# Nanobody substitutions against a RelE/ParE family toxin

The site on this bacterial toxin, a RelE/ParE family member from a type II toxin-antitoxin system, posed a mixed chemical problem. A binder had to cover aromatic and aliphatic side chains on a helix and its adjoining loop, pair with exposed backbone along a strand, and accommodate both acidic and basic residues nearby.

Target sequence: MYKIKILSRAIDSITSIVDYIAKDNLFYANQVQDYIYKSIRLLEEYPFIGPELDKKYRSIVESKYKFKIVYRISGKTVFIVGIYREQKSWK

Starting nanobody (VHH) sequence: QVQLQESGGGLVQAGGSLRLSCAASGQTISRYDMGWFRQAPGKEREFVALIYRSDGMTYYADSVQGRFTISRDNAETTVYLQMNSLKPEDTAVYYCAALSKGKKSPEDLASYWGQGTQVTVSS

Predicted complex (target, then binder):
């Protein structure tokens, strides 16, 4: 089983996404946060599922809330490097 | 042991739609996360879509998000891939898969693979 490390930039992204939604709808913000963390745990189970963006990074898109998870694998650790909604700005 | 058989492939014009089916036999697939993968000529097999067995959450490759939909029937014996707004770059053999957790390499992602169904999208 791979371990997950969420990098600080990804944590900041999660916080920003959730805080933005929470201004208007706290219940919706909580649902989005739950889906983000459930999707990160998917990568603990299926670290190689996401197609390679390049030789180092992989990505997968969650379909309900339309967020993209960008990650890399090093050893037995999956590093979550970015989380984005419908945009390709992680680089 | 699970046996998977894809169907529904064929030739379609760009912008068209197809629905792929994956029928399971032998054992139930209710205990597996199910996926669709595809392989274009000269390329490695790539992830297309996944449906989680426990809560039905779905995930897609960026290249198909918004156009493809994975689903499964209530009896959990058939998995579907609805493909809309098809493009020539979607041309590939499509494989249904019962996924293997915690594998070390991309080629070991599934415990069981189907035989594949050809999808050809003409421009």
């Amino acid at each position: 089983m791979y371990k997950i490390k969420i990098l600080s930039r990804a944590i900041d992204s999660i916080t920003s996404i959730v805080d933005y939604i929470a201004k208007d709808n706290l219940f919706y913000a909580n649902q989005v946060q739950d889906y983000i963390y459930k999707s990160i745990r998917l990568l603990e189970e299926y670290p190689f599922i996401g197609p390679e963006l390049d030789k180092k990074y992989r990505s997968i898109v969650e379909s309900k809330y339309k967020f993209k998870i960008v990650y890399r694998i090093s050893g037995k650790t999956v590093f979550i490097v970015g989380i984005y909604r419908e945009q390709k700005s992680w680089k | 042991q699970v046996q998977l058989q894809e169907s529904g492939g064929g030739l379609v014009q760009a912008g068209g739609s197809l629905r792929l089916s994956c029928a399971a036999s032998g054992q139930t697939i209710s205990r597996y996360d199910m996926g669709w993968f595809r392989q274009a000529p000269g390329k490695e097999r790539e992830f297309v879509a996944l449906i989680y067995r426990s809560d039905g959450m779905t995930y897609y490759a960026d290249s198909v998000q918004g156009r493809f939909t994975i689903s499964r029937d209530n009896a959990e014996t058939t998995v579907y891939l609805q493909m809309n707004s098809l493009k020539p770059e979607d041309t590939a053999v499509y494989y249904c898969a019962a996924l293997s957790k915690g594998k070390k390499s991309p080629e070991d992602l599934a415990s069981y693979w189907g035989q594949g169904t050809q999808v050809t999208v003409s421009s």

Residues are numbered sequentially along each chain, not by an antibody scheme. All structures and binding changes described here were predicted by a computational model, and none was observed experimentally. A script chose the substitutions, always in the binder, and each variant was built on and compared with the current lead, initially the starting design.

## Met57Ser + Tyr59Glu

In CDR2, Met57 lay against target Tyr35 and Lys38. Tyr59 hydrogen-bonded to target Ser39 and packed against that residue, Leu42, Ile60 and Glu62. The variant was predicted to engage the target less strongly than the current lead did. It could not be placed reliably. Losing two large side chains and bringing a carboxylate near target Glu62 were plausible, inseparable causes.

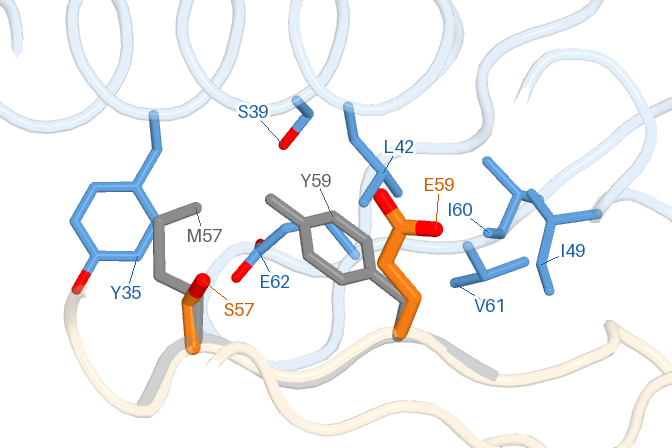
Met57Ser + Tyr59Glu laid onto the earlier pose near target Tyr35, Ser39, Leu42 and Glu62, with old side chains gray, new ones orange and target residues blue. Only one of the repeated predictions is pictured each time, with dashes for its possible hydrogen bonds; the text counts only contacts that most of the models share.

## Tyr59His

This substitution changed only the tyrosine spanning the target's helix and strand. Modelled association was disfavored relative to the current lead. No dependable binding geometry emerged, but the smaller, more polar imidazole probably could not both reach target Ser39 and cover Leu42 and Ile60.

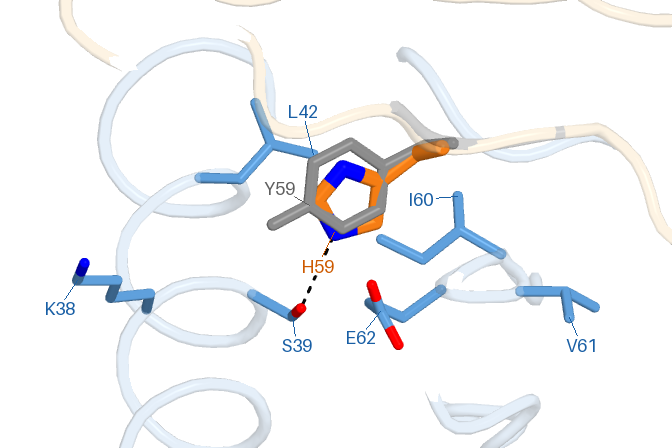
Tyr59His beside target Ser39, Leu42, Ile60 and Glu62.

## Thr58Pro + Leu109Tyr

Thr58 in CDR2 hydrogen-bonded to target Ser63 through backbone and side chain, while Leu109 in CDR3 rested on target Phe48 and Ile49. Predicted recognition was poorer than in the current lead. The variant's placement was uncertain. Proline, which lacks an amide hydrogen, may have disrupted backbone pairing, or tyrosine may have crowded the target's loop.

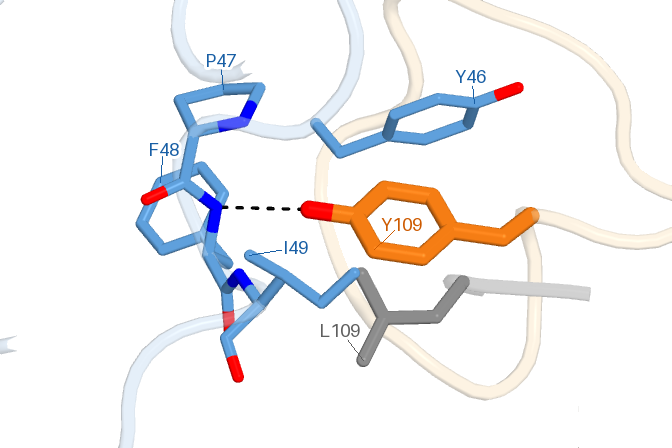
Leu109Tyr beside target Phe48 and Ile49.

## Lys104Trp + Ser105Met

In CDR3, Lys104 sat near the like charge of target Lys76, and Ser105 grazed target Phe48. The variant's affinity was estimated to be lower than that of the current lead. With no trustworthy pose, the cause remained open, although two bulky hydrophobic residues may have suited this peripheral stretch poorly.

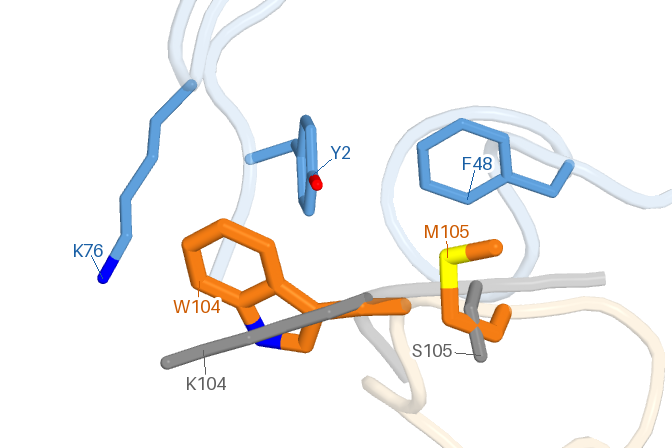
Lys104Trp + Ser105Met near target Tyr2, Phe48 and Lys76.

## Tyr52Arg

Tyr52 in CDR2 packed against target Leu42 and Glu45 and hydrogen-bonded to the latter. The variant was predicted to engage the target more strongly than the current lead did, and took its place.

Arg52 kept the Leu42 contact and formed a salt bridge with Glu45, although binder Phe47 lost touch with target Ile60. Arginine probably suited this spot because its aliphatic stem could lie on the leucine while its charged tip met the carboxylate. It may also have offset the repulsion between binder Asp33 and that same glutamate.

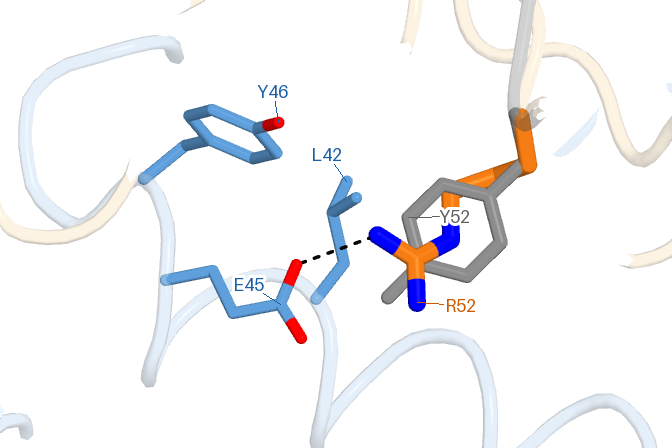
Tyr52Arg beside target Leu42, Glu45 and Tyr46.

## Met57Phe

Met57 lay along the target's helix at Tyr35 and Lys38. With phenylalanine there, computed association was disfavored relative to the current lead.

The ring touched the same residues, and binder Tyr59 and Gln65 gained hydrogen bonds to the target's backbone. However, binder Phe37, Phe47 and Arg52 came away from target Ile49, Pro51 and Leu42, respectively. The rigid ring seemed to shift the binder at the expense of hydrophobic packing.

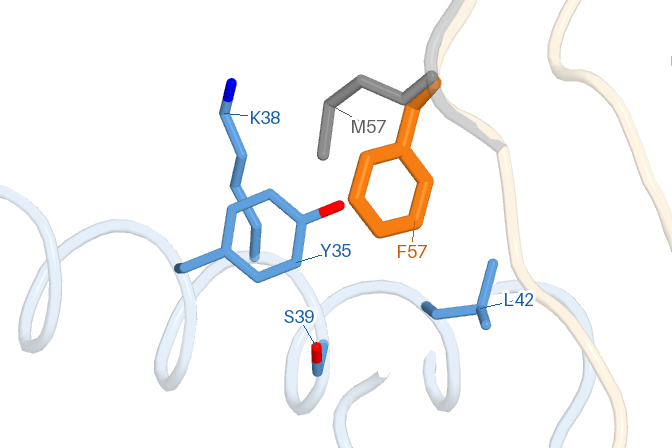
Met57Phe near target Tyr35, Lys38 and Leu42, with the old binder laid onto the new pose.

## Lys103Ser

Lys103 in CDR3 only brushed target Glu45, Pro47 and Phe48. Predicted recognition improved over the current lead, and the substitution was carried forward.

Serine lightly touched those residues and target Tyr2, while binder Phe47 regained target Ile60. These small differences explained little. Removing a long, charged side chain with no firm partner may have let the loop settle.

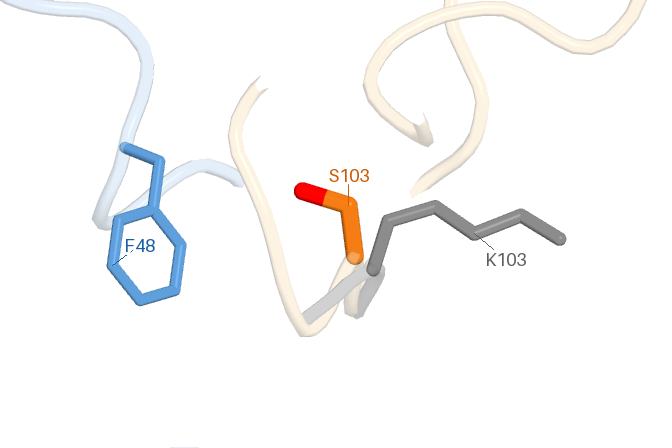
Lys103Ser beside target Phe48.

## Lys104Arg

Lys104 still lay near target Lys76. The variant's affinity was estimated to be close to that of the current lead, which was retained. Arginine left a positive charge near the same lysine, consistent with the lack of change.

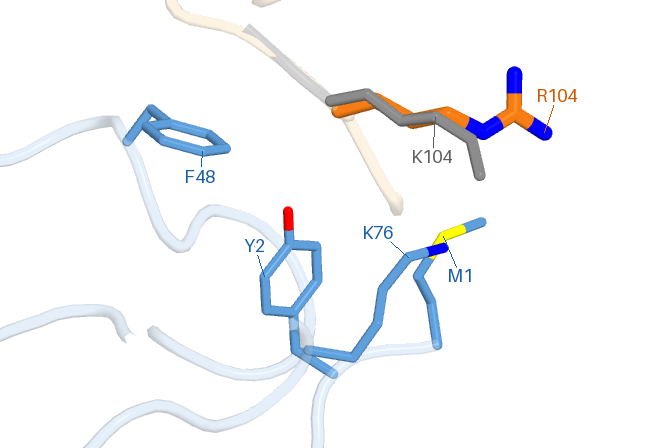
Lys104Arg near target Tyr2, Phe48 and Lys76.

## Ser105Ala + Leu109Phe

Ser105 skimmed target Phe48, and Leu109 covered Phe48 and Ile49. The variant was predicted to engage the target less strongly than the current lead did.

Ala105 had no lasting contact, Phe109 kept the leucine's partners, and binder Lys104 reached Phe48. However, binder Leu50 and Pro106 lost target Ile49 and Phe48, respectively, and binder Tyr59 lost its hydrogen bond to target Ser39. The larger ring may have displaced its neighbors, though its effect was not isolated.

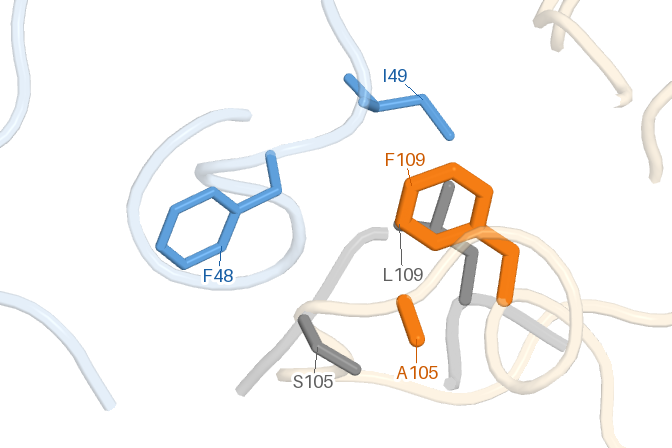
Ser105Ala + Leu109Phe beside target Phe48 and Ile49.

## Met57Phe + Ser100Arg

Met57 contacted target Tyr35 and Lys38, while Ser100 in CDR3 lay at the fringe of target Tyr46. Modelled association was disfavored relative to the current lead.

Phe57 kept only Lys38, and Arg100 remained marginal. Despite new hydrogen bonds elsewhere, framework residues Phe37 and Phe47 lost packing on target Ile49, Pro51 and Ile60, much as with Met57Phe alone.

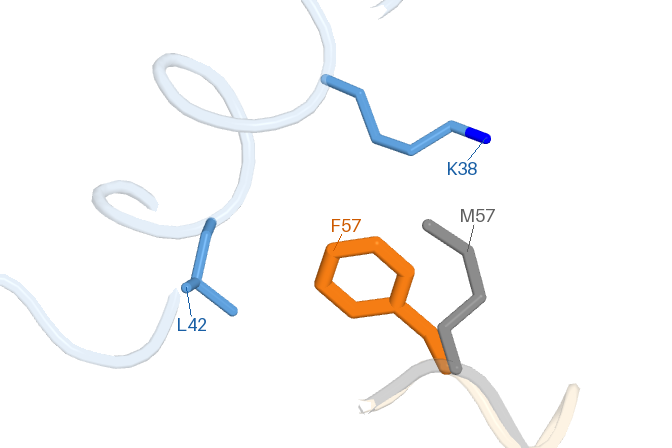
Met57Phe near target Lys38 and Leu42, with the old binder laid onto the new pose.

## Met57Phe + Lys104Arg

This pair replaced the methionine on the target's helix and the lysine near target Lys76. Predicted recognition was poorer than in the current lead.

Phe57 touched target Lys38 and Leu42, and binder Tyr59 gained contacts, but the same framework packing disappeared. Since Lys104Arg alone had been about neutral, phenylalanine was the likely cause.

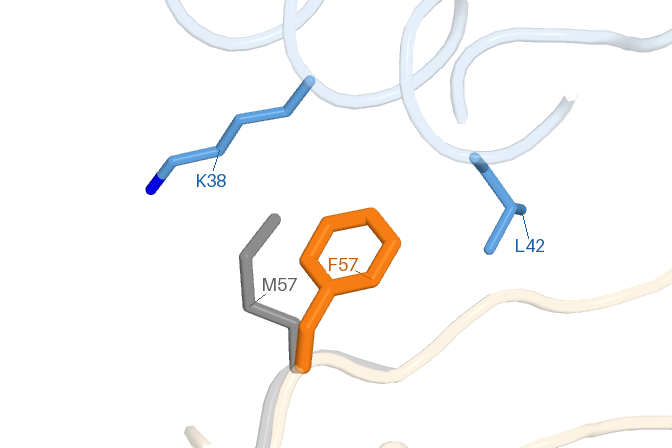
Met57Phe beside target Lys38 and Leu42, with the old binder superposed on the new pose.

## Asp55Val + Gly102Pro

Asp55 in CDR2 grazed target Lys38, and Gly102 in CDR3 made a backbone-to-backbone hydrogen bond with target Glu45. The variant's affinity was estimated to be higher than that of the current lead, so both substitutions were kept.

Val55 had no persistent partner. Pro102 packed against Glu45, and the backbone hydrogen bond passed to binder Ser103. Meanwhile, binder Leu50 and Lys101 lost target Tyr46, and binder Leu109 lost target Ile49. Proline may have stiffened the loop in a useful shape, but neither substitution was tested alone.

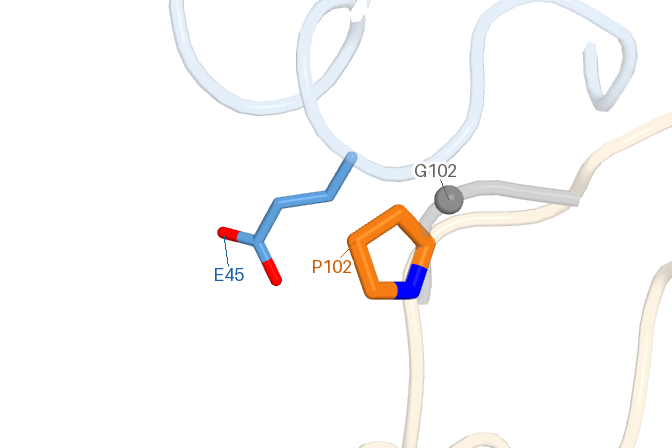
Gly102Pro beside target Glu45.

## Ser103Gly + Ser105Gly

Ser103 now paired with the backbone of target Glu45, while Ser105 just reached target Phe48. The variant was predicted to engage the target less strongly than the current lead did.

Gly103 lost the hydrogen bond and only brushed target Tyr2, and Gly105 remained peripheral. Binder Leu50 recovered target Tyr46, but binder Tyr59 lost target Ile60. The glycines probably made CDR3 too flexible to hold its register.

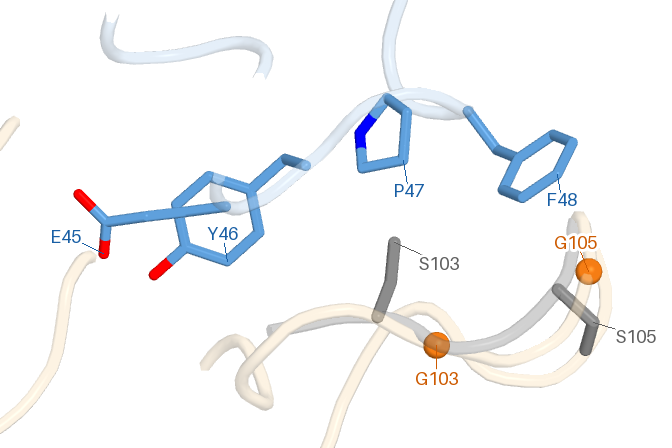
Ser103Gly + Ser105Gly near target Glu45, Tyr46, Pro47 and Phe48.

## Thr58Gln + Pro102Thr

Thr58 hydrogen-bonded to target Ser63, and Pro102 rested on target Glu45. Computed association was disfavored relative to the current lead.

Gln58 preserved only the bonds made by its backbone. Thr102 had no stable contact, binder Ser103 lost its bond to Glu45, and binder Tyr59 lost target Ile60, although binder Leu50 and Leu109 regained packing. This fitted a loop-organizing role for proline, but losing a strand-favoring, β-branched residue at 58 could also have mattered.

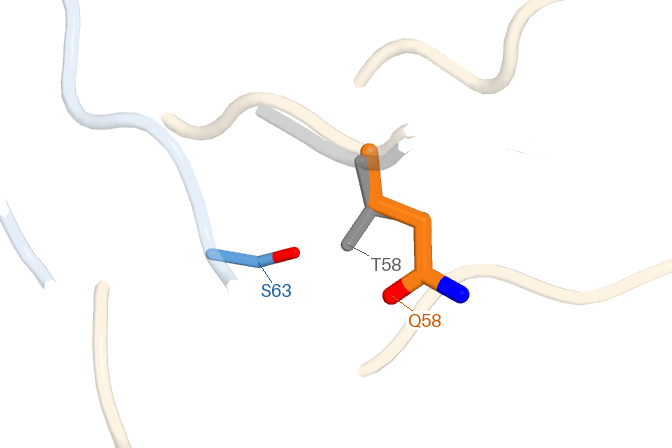
Thr58Gln beside target Ser63.

## Ser103Asp + Leu109Thr

Ser103 held the backbone of target Glu45, and Leu109 packed against target Phe48. Predicted recognition was poorer than in the current lead.

Asp103 gave up the backbone bond, instead contacting target Tyr2 and forming a salt bridge with target Lys76. Thr109 merely skimmed target Ile49. The new ion pair may have drawn the loop off Glu45, though the two effects were not separated.

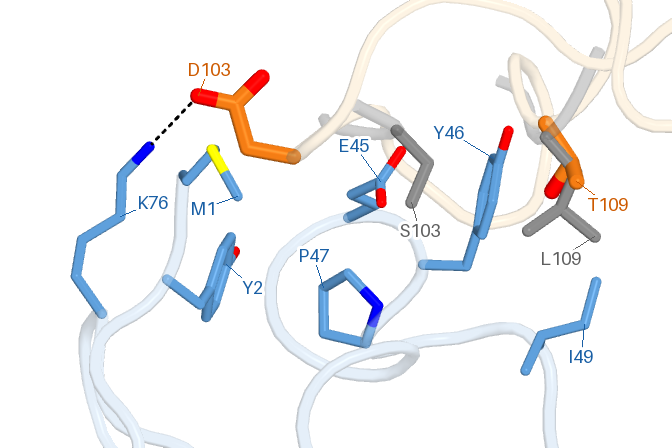
Ser103Asp + Leu109Thr near target Tyr2, Glu45, Ile49 and Lys76.

## Tyr59Trp

Tyr59 hydrogen-bonded to target Ser39 amid Leu42, Ile60 and Glu62. The variant's affinity was estimated to be lower than that of the current lead.

Tryptophan kept that packing, added target Val61 and hydrogen-bonded to the backbone of Ser39. The contacts did not explain the loss. Together with the histidine result, it suggested a site matched to tyrosine's size and hydroxyl position.

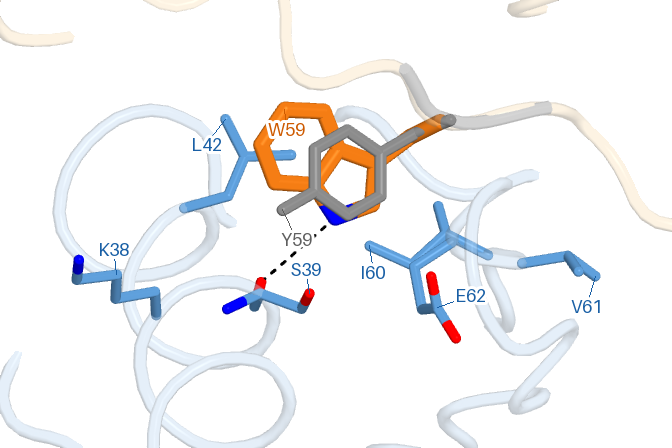
Tyr59Trp among target Ser39, Leu42, Ile60, Val61 and Glu62.

## Thr58Val + Leu109Thr

Thr58 bonded to target Ser63 through backbone and hydroxyl, and Leu109 lay on target Phe48. The variant was predicted to engage the target more strongly than the current lead did, and replaced it.

Val58 kept the backbone-to-backbone bond and packed against Ser63, while Thr109 made no sustained contact. Valine's β-branched shape may have supported strand pairing without needing a hydroxyl. Leu109Thr had also appeared in a disfavored pair, and neither substitution could be credited individually.

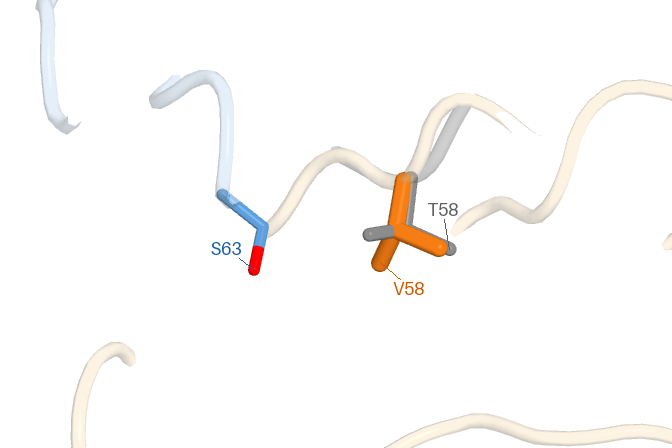
Thr58Val beside target Ser63.

## The resulting design

The best design overall carried Tyr52Arg + Asp55Val + Thr58Val + Gly102Pro + Lys103Ser + Leu109Thr. Its predicted binding was far better than that of the starting nanobody, and its interface was modelled with confidence.

Final sequence: QVQLQESGGGLVQAGGSLRLSCAASGQTISRYDMGWFRQAPGKEREFVALIRRSVGMVYYADSVQGRFTISRDNAETTVYLQMNSLKPEDTAVYYCAALSKPSKSPEDTASYWGQGTQVTVSS

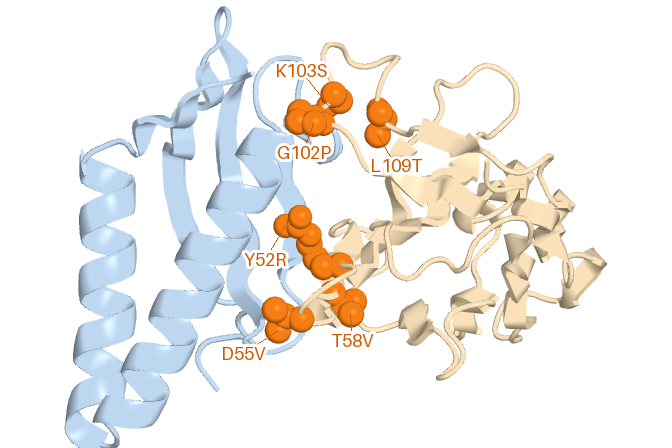
The whole final complex, with the target pale blue, the binder pale orange and side chains that differ from the start as orange spheres.

## What this target wants from a binder

The predictions favored hydrophobic cover of target Leu42, Tyr46, Phe48, Ile49 and Pro51, supplied by binder Phe47, Leu50, Ala61, Leu99 and Pro106. Along the target's helix, they favored arginine at binder position 52 for Glu45, flexible methionine at 57 and tyrosine at 59. At the strand, binder Val58 and Tyr60 paired with the backbone of target Ser63 and Val61, and binder Asp62 formed a salt bridge with target Lys68. In CDR3, the preferred designs had proline at 102 and serine at 103, holding the backbone of target Glu45.

The predictions argued against phenylalanine at binder position 57 and histidine or tryptophan at 59. On the weaker evidence of paired substitutions, they also disfavored proline at 58, glycine or aspartate at 103, bulky hydrophobic residues at 104 and 105, and aromatics at 109. Extra contacts were no guarantee of better predicted binding, particularly when existing packing or backbone pairing was lost.